The target was an FlgO domain-containing protein from Pseudoalteromonas.

Target sequence: MKHLIAGVAILASGCQTTVQQSQEQKKVYPVAQHQPANRIAPINDYLLDEYAEQIAMKLMANLDVEPELVRLAVTSFVDLDDNLQYASRFGNQLAESMLTEVQAYGLNVVDHKVMPVVRIDGNGDYTYSRDVKQLNSQGVINAVLSGTLLYKSNGVVVNSRITSLSDQRIIASAKYTIPYSVAFDE

Starting minibinder sequence: SKEEVIAIVEDLLDELEEIVEEFDEEGVTPENRDELRRKIMKAFGKTVEKNADKLEDDLVQALSSLLIFAIQSGNAEAFREKRKAFLAAL

Here is the predicted structure of the unmutated complex.
């Protein structure tokens, strides 16, 4: 049993269907120490990986192309706000975890790092970073995994998507809510 | 009740104002903005999670916009003006 399960009790406190999804279950909490100095993985970081696993599973269930044909850049998840879209520490940590999780499904993830921020305006239009645009023009990537964060009373709503760069079509999407204690309680 | 919600919001905004004042006095830089964000988002998340049964989604979303402003500006006077307008609209 992975140590991941230790934090499920936090999820169950809200009686949310997401915490009772038949597939997050696997793991028990809390097994990690808080690590302000050494980056010892606190229970919140461990649980974040479990949420990323659930998001990746939903994305892959919705993927409408063969995974082997996808050459993917992973970008930071950004706060959705009219004034500024911002790649927070949480958004970057989520993107890092997503990179690992989607790679396990056979997607060709380019490089082992999260790419610079992708902006998504109020119309859903993407403005890609210079690095993403360069990789696309070179044919190294053909898709981008990105997402937005929206703050609600029951947690941080993550809207993730994989977008084809050739035609801007969404080829996978998933929506999932992450508790605030997982997102921000270091 | 509305009075309970206002009290929750005022307590949070008092805490956030203290944080913004601390950073405004020193001056916000690219290097310390991450620390400012961390403190603000931690206080916000703790308050919302503790009071989830009393706070509606629209209010939480409106608060999140105010937090993003606080992080961007790092300016205590500007934050107090936004806070005043926010409370008046409740």
């Amino acid at each position: 049993m992975k140590h991941l399960i230790a934090g499920v009790a936090i999820l169950a406190s809200g009686c949310q269907t997401t915490v009772q999804q038949s597939q997050e279950q696997k793991k028990v909490y809390p097994v990690a120490q808080h690590q302000p100095a050494n980056r010892i993985a606190p229970i919140n970081d461990y649980l974040l990986d479990e949420y990323a696993e659930q998001i990746a599973m939903k994305l892959m269930a919705n993927l409408d192309v063969e995974p082997e044909l996808v050459r993917l850049a992973v970008t930071s998840f950004v706060d959705l706000d009219d004034n500024l879209q911002y790649a927070s520490r949480f958004g970057n940590q989520l993107a890092e975890s997503m990179l690992t999780e989607v790679q396990a499904y056979g997607l060709n993830v380019v490089d082992h790092k999260v790419m610079p921020v992708v902006r998504i305006d109020g119309n859903g239009d993407y403005t890609y970073s210079r690095d993403v645009k360069q990789l696309n023009s070179q044919g190294v990537i053909n898709a981008v995994l990105s997402g937005t964060l929206l703050y609600k009373s029951n947690g941080v709503v993550v809207n993730s998507r994989i977008t084809s760069l050739s035609d801007q079509r969404i080829i996978a999407s998933a929506k999932y809510t992450i508790p605030y204690s997982v997102a921000f309680d270091e | 009740s509305k009075e309970e919600v206002i009290a929750i919001v005022e307590d949070l905004l008092d805490e956030l104002e203290e944080i913004v004042e601390e950073f405004d006095e020193e001056g916000v830089t690219p290097e310390n903005r991450d620390e400012l964000r961390r403190k603000i988002m931690k206080a916000f998340g703790k308050t919302v999670e503790k009071n989830a049964d009393k706070l509606e989604d629209d209010l939480v979303q409106a608060l999140s916009s105010l937090l993003i402003f606080a992080i961007q500006s790092g300016n205590a006077e500007a934050f107090r003006e936004k806070r005043k307008a926010f409370l008046a609209a409740l």

All structures and binding effects described here were predicted by computation, and none was measured.

The first mutant changed the binder's Lys42 to Ile, Asp57 to Leu and Val60 to Trp. Lys42 had grazed target Phe184 and Asp185, Asp57 had hydrogen-bonded to target Ser153, and Val60 had rested against target Tyr151, Lys152 and Ser153. These mutations were predicted to render the binder far less potent at binding than the template (the best design so far, here the starting one). No reliable pose emerged. Leucine cannot make aspartate's side-chain hydrogen bonds, and tryptophan probably crowded the valine's site.

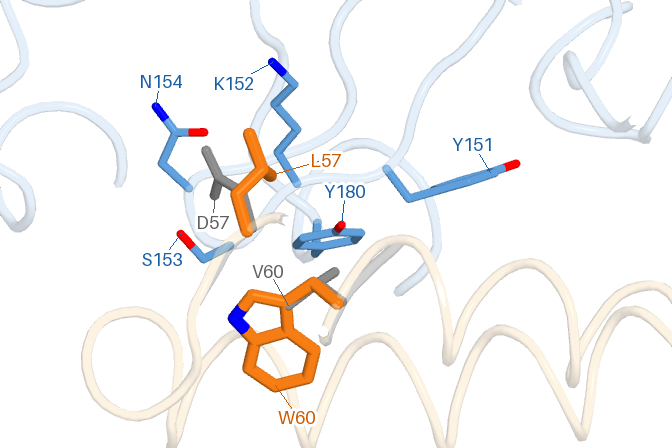
Asp57 to Leu and Val60 to Trp are overlaid on the template's pose near target Tyr151, Lys152 and Ser153, with old side chains gray, new ones orange and target residues blue. Only one of the repeated predictions is pictured each time, with dashes for its possible hydrogen bonds; only those that persist from model to model count as bonds in the text.

Arg38 to Pro and Gly45 to Ser altered helix 2, where Arg38 had contacted target Glu186 and Gly45 had brushed target Tyr180. With both in place, predicted binding fell. The binder shifted: Pro38 had no steady partner and Glu49 lost a hydrogen bond to target Ser181, although Ser45 met target Tyr180 and Phe184. Proline, lacking a backbone amide hydrogen, may have distorted the helix.

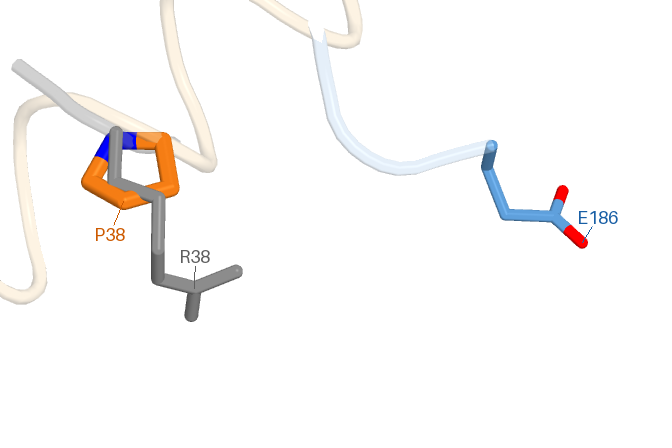
Arg38 to Pro is shown with target Glu186.

Arg33 to Gln, Arg37 to Ala and Asp57 to Tyr came together. Arg33 had no lasting contact, Arg37 had leaned on target Ser88, and Asp57 had held both backbone and side chain of target Ser153. Computed affinity decreased sharply against the template. The binder could not be placed with confidence, perhaps because a bulky ring could not reproduce aspartate's short polar links.

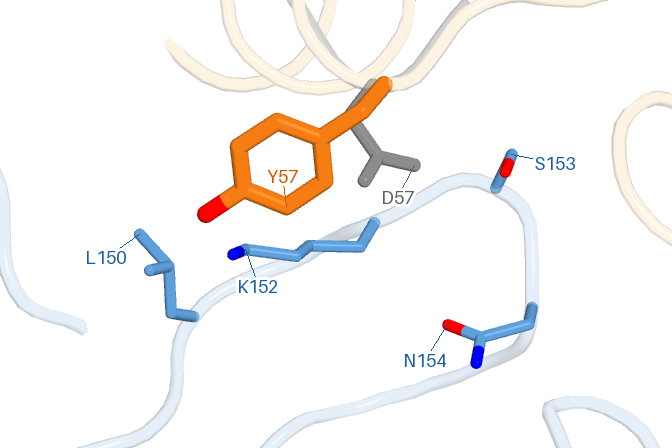
Asp57 to Tyr is overlaid on the template's pose near target Lys152 and Ser153.

The next mutant paired Asp34 to Glu with Val60 to His. Only the valine, on helix 3, had steadily touched the target, at Tyr151 through Ser153. This sequence was predicted to bind far more loosely, and its pose was uncertain. A larger, polar ring probably suited the snug valine site poorly.

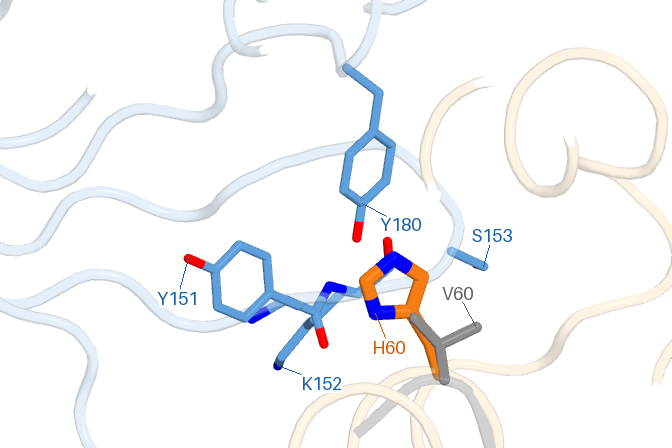
Val60 to His is overlaid on the template's pose near target Tyr151, Lys152 and Ser153.

Met41 to Ile accompanied Leu55 to Asn. Met41 had lain against target Tyr151 and Phe184, while Leu55, in a loop, had skimmed target Ser153. Modelling suggested that the pair would render the binder much less potent at binding, and gave no dependable pose. Branched isoleucine may have fitted the aromatic rings less well than flexible methionine, or asparagine may have unsettled the loop.

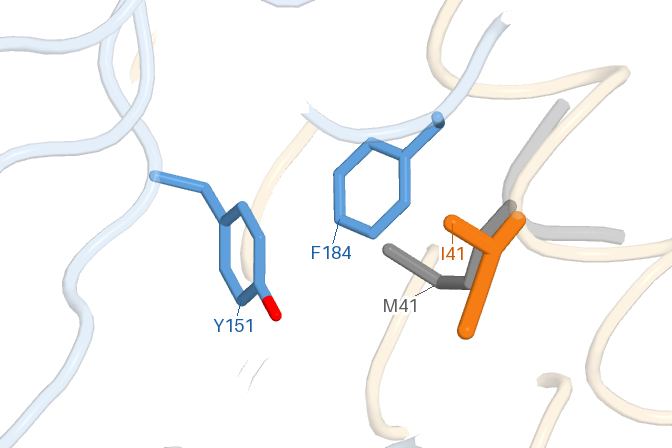
Met41 to Ile is overlaid on the template's pose near target Tyr151 and Phe184.

Arg33 to Ile, Lys42 to Tyr and Glu49 to Lys followed. The first two positions had little or no contact, but Glu49 had touched target Tyr180 and hydrogen-bonded to target Ser181. With these mutations in place, predicted binding fell steeply and the pose was unresolved. Lysine cannot accept hydrogen bonds as glutamate does, though the reversed charge or the new tyrosine could also have been responsible.

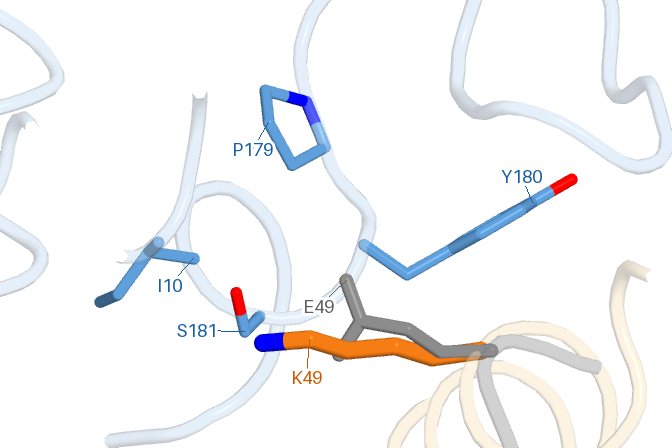
Glu49 to Lys is overlaid on the template's pose near target Tyr180 and Ser181.

Arg37 to Pro, Phe44 to Arg and Ile68 to Gln replaced residues that had contacted, respectively, the target's Ser88, its Tyr151 and Tyr180, and its Asp81. Expected affinity decreased greatly, with no trustworthy pose. A proline within the helix and a charge in place of aromatic packing were both plausible causes.

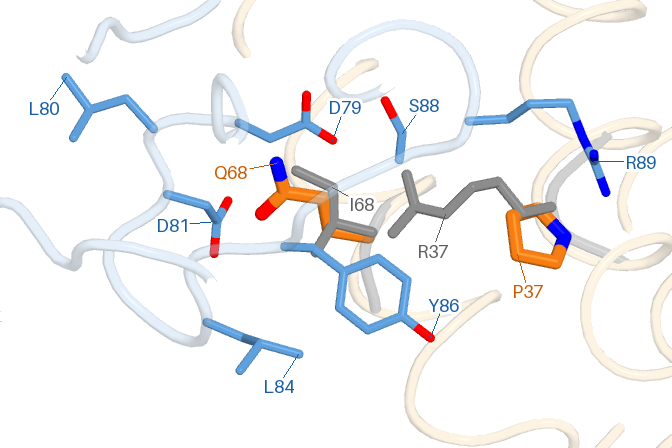
Ile68 to Gln and Arg37 to Pro are overlaid on the template's pose near target Asp81 and Ser88.

Another mutant combined Phe44 to Ile with Ser65 to Lys. Phe44 had sat against target Tyr151 and Tyr180, and Ser65 had just reached target Asp81. The modelled sequence bound much more loosely and found no convincing placement. Isoleucine remained hydrophobic but may have lacked the ring's reach, although the lysine's share was unknown.

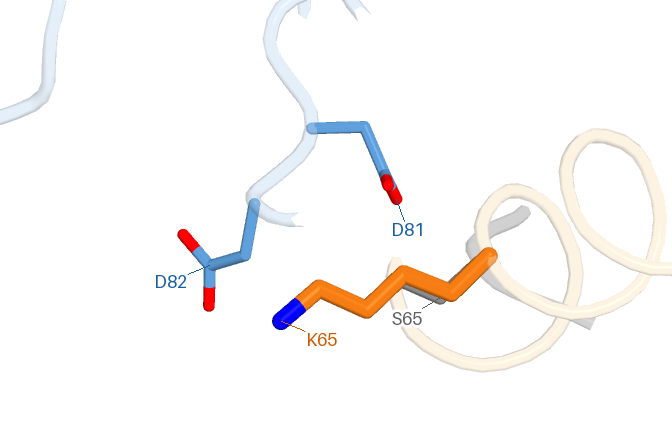
Ser65 to Lys is overlaid on the template's pose near target Asp81 and Asp82.

Asp34 to Val was tried with Gln72 to Ser. Asp34 had no regular partner, whereas Gln72 had touched target Leu84. The pair was predicted to render the binder less potent at binding. The pose moved, and neither new residue held a contact. Serine may have been too short to reach the target's loop.

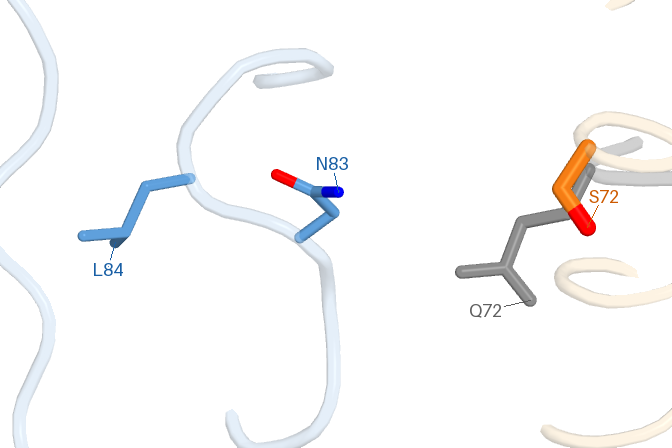
Gln72 to Ser is shown with target Asn83 and Leu84.

Leu16 to Val and Ile68 to Ala shortened two side chains. Leu16, on helix 1, had made no steady target contact, and Ile68 had pressed against target Asp81. With both in place, predicted binding rose, and this mutant became the template. The binder shifted, bringing Ala68 against target Leu84. Removing hydrophobic bulk beside an acidic loop may have eased the fit, though an indirect effect of Val16 could not be excluded.

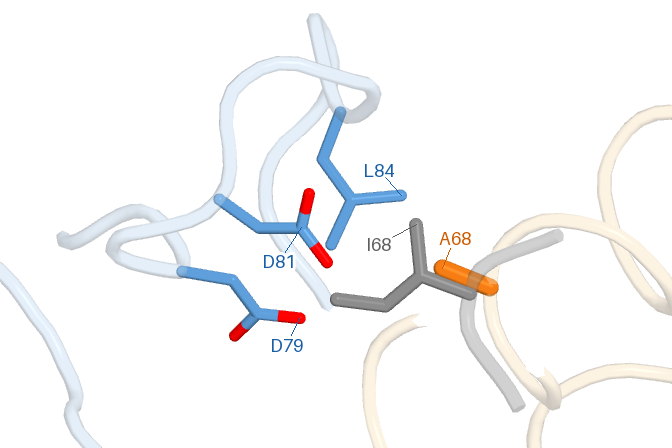
Ile68 to Ala is shown with target Asp79, Asp81 and Leu84.

Arg37 to Asp, Lys42 to Leu and Gln72 to Arg were made on that template. There, Arg37 and Gln72 lacked stable contacts, and Lys42 only grazed target Phe184 through Glu186. Computed affinity increased greatly, and all three mutations were carried forward, alongside Val16 and Ala68, as the new template.

In a shifted pose, Asp37 lay against target Arg89 and hydrogen-bonded to its backbone, Leu42 met target Asp185 and Glu186, and Arg72 rested on target Tyr86. The binder's Asp34 and Arg38 also reached target Arg89, and its Lys46 formed a salt bridge with target Glu186. Swapping a positive charge for a negative one near the target's arginine plausibly let helix 2 settle there, but no mutant isolated that change.

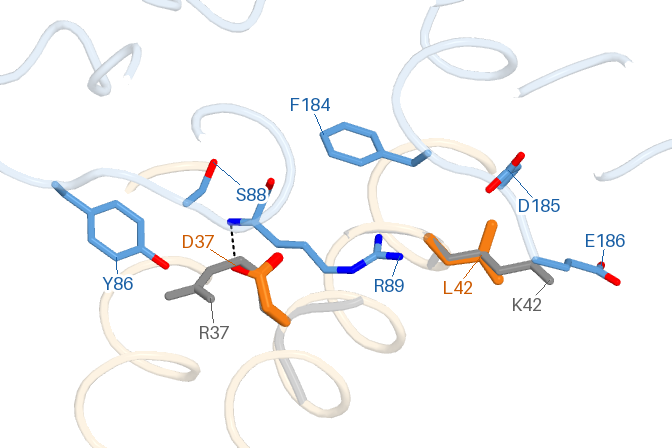
Lys42 to Leu and Arg37 to Asp are shown near target Arg89, Asp185 and Glu186, with the old binder overlaid on the new pose.

Lys54 to Gln, Val60 to Trp and Arg72 to Phe came next. Lys54 had no steady contact, Val60 still nestled against target Tyr151 through Ser153, and Arg72 lay on target Tyr86. This sequence was predicted to bind more loosely. The pose changed, and Trp60 touched only target Ser153, although Phe72 kept its partner and binder Gln61 gained a hydrogen bond to the target's Tyr151 backbone. Position 60 again seemed too tight for a ring.

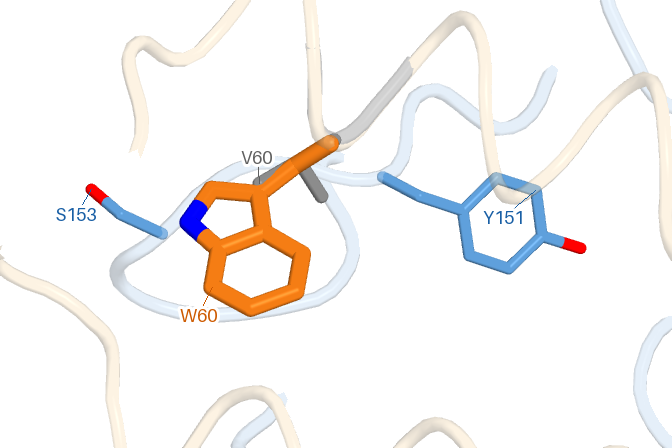
Val60 to Trp is shown near target Tyr151 and Ser153, with the old binder overlaid on the new pose.

Lys50 to Asn and Lys54 to Val were joined by Arg72 to Gln. Only the arginine had a consistent partner, target Tyr86. The mutations were expected to leave the binder about equally potent at binding, and the template was kept. Gln72 touched the same tyrosine, suggesting that this contact needed no positive charge.

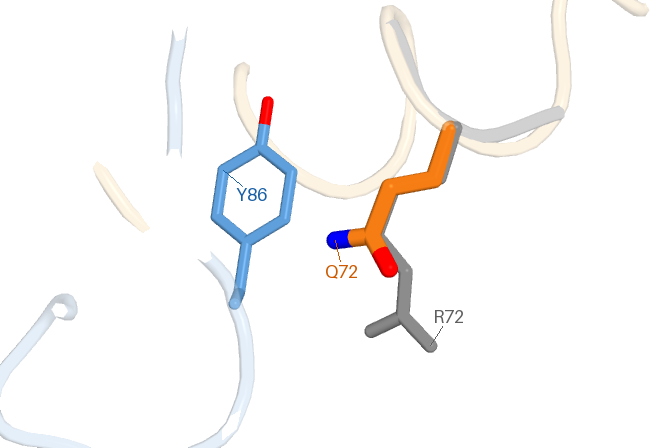
Arg72 to Gln is shown with target Tyr86.

Asp34 to Asn, Leu42 to Ile and Glu49 to Ile all lay on helix 2. Asp34 had touched target Arg89, Leu42 had met target Asp185 and Glu186, and Glu49 had hydrogen-bonded to target Ser181. With these in place, predicted binding stayed roughly level, and the template stood. Ile42 kept leucine's partners and Ile49 lay against target Tyr180 and Ser181, while Asn34's contact faded and binder Ala52 left target Ser153. Packing at position 49 may have compensated for the missing hydrogen bond.

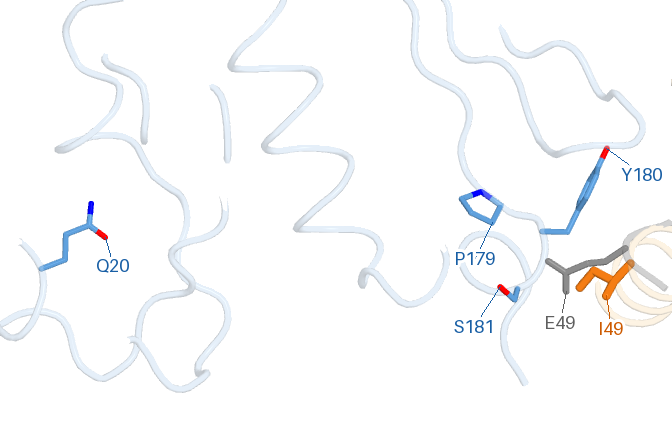
Glu49 to Ile is shown with target Tyr180 and Ser181.

Leu42 to Asp, Val48 to Thr and Asp57 to Trp were then combined. Leu42 had adjoined target Asp185 and Glu186, Val48 had touched target Ser153 and Tyr180, and Asp57 had engaged target Lys152 and Ser153. Modelled affinity decreased sharply, leaving no credible pose. Losing Asp57's hydrogen bonds was a recurring suspect, though repulsion between Asp42 and the acidic target residues, or added polarity at position 48, could have contributed.

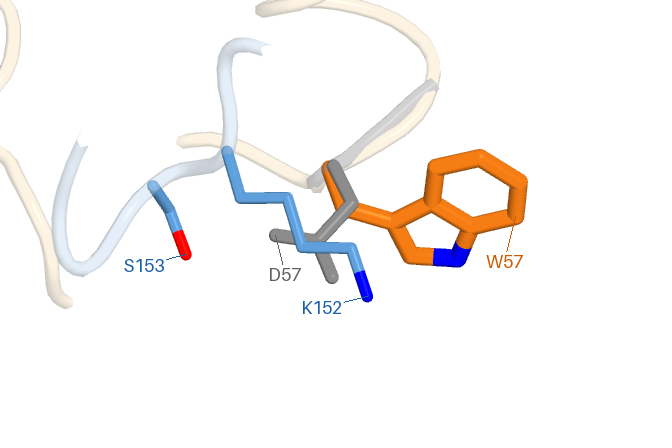
Asp57 to Trp is overlaid on the template's pose near target Lys152 and Ser153.

Ala52 to Leu came with two loop mutations, Glu56 to Asp and Leu90 to Phe. Only Ala52 had held a contact, with target Ser153. The sequence bound with essentially unchanged tightness in the prediction and was not carried forward. Leu52 kept that contact, and binder Arg38 gained a hydrogen bond to the target's Asp185 backbone. Position 52 apparently had room to spare.

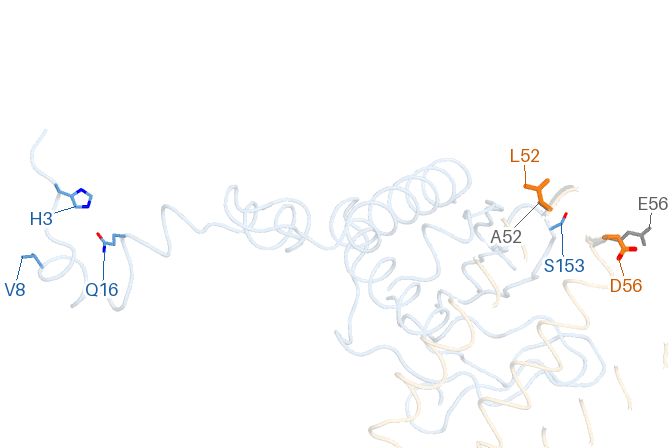
Ala52 to Leu and Glu56 to Asp are shown with target His3, Val8, Gln16 and Ser153.

Leu42 to Ile, Asp53 to Met and Ile71 to Trp formed another mutant. Leu42 had contacted target Asp185 and Glu186, Asp53 had no lasting partner, and Ile71 had brushed target Tyr86. The mutations were predicted to leave the binder about as potent at binding as the template, which was retained. Ile42 added target Phe184, and Trp71 covered target Tyr86 and Ser88. However, binder Ala68 and Arg72 left that tyrosine, the arginine pairing with target Asp82, and binder Met41 lost target Tyr151. Gains and losses may have cancelled.

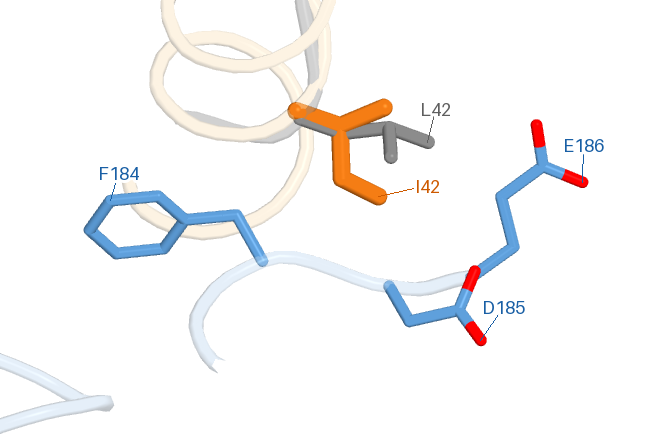
Leu42 to Ile is shown with target Phe184, Asp185 and Glu186.

Leu42 to Arg, Asp53 to Glu and Arg72 to Gln were also tried together. Leu42 had bordered target Asp185 and Glu186, Asp53 had no steady contact, and Arg72 had leaned on target Tyr86. With these in place, computed binding stayed about level, and the template was unchanged. Gln72 kept the tyrosine contact, and Arg42 formed a salt bridge with target Asp185 while binder Lys46 lost its bridge to target Glu186, possibly an even trade.

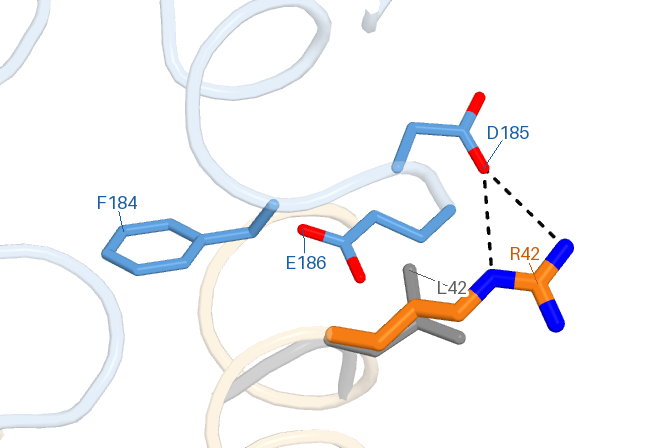
Leu42 to Arg is shown with target Phe184, Asp185 and Glu186.

The best design overall carried Leu16 to Val, Arg37 to Asp, Lys42 to Leu, Ile68 to Ala and Gln72 to Arg. It was predicted to bind far better than the starting design, with a confidently modelled interface.

Its sequence was: SKEEVIAIVEDLLDEVEEIVEEFDEEGVTPENRDELDRKIMLAFGKTVEKNADKLEDDLVQALSSLLAFAIRSGNAEAFREKRKAFLAAL

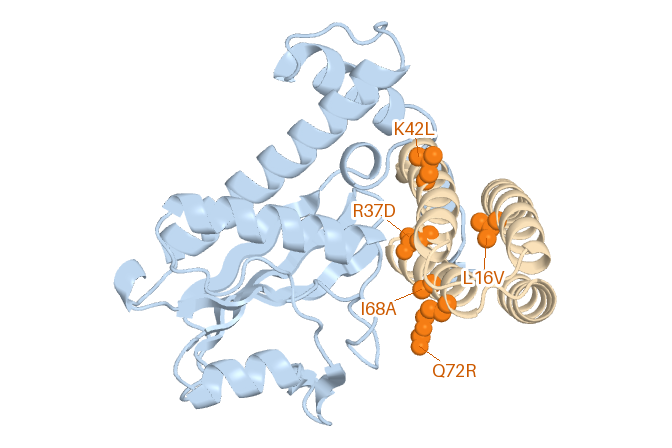
The whole final complex is shown with the target pale blue, the binder pale orange and side chains that differ from the start as orange spheres.

The predictions favored a binder centered on the target's Tyr151 through Ser153, Tyr180 and Phe184. On the binder, that meant a short hydrogen-bond acceptor at Asp57, compact hydrophobic residues at Val48 and Val60, flexible Met41 and aromatic Phe44. Around this center they favored acidic Asp37 beside target Arg89, small Ala68 and a long arginine or glutamine at 72 beside target Tyr86, and leucine, isoleucine or arginine at 42 facing target Asp185 and Glu186. Binder position 49 accepted glutamate or isoleucine.

The predictions disfavored mutants with large hydrophobic or aromatic residues at 57, rings at 60, replacements of Met41 or Phe44, proline in helix 2, aspartate at 42 or lysine at 49. Because every mutant carried several mutations, each of these preferences remained an inference.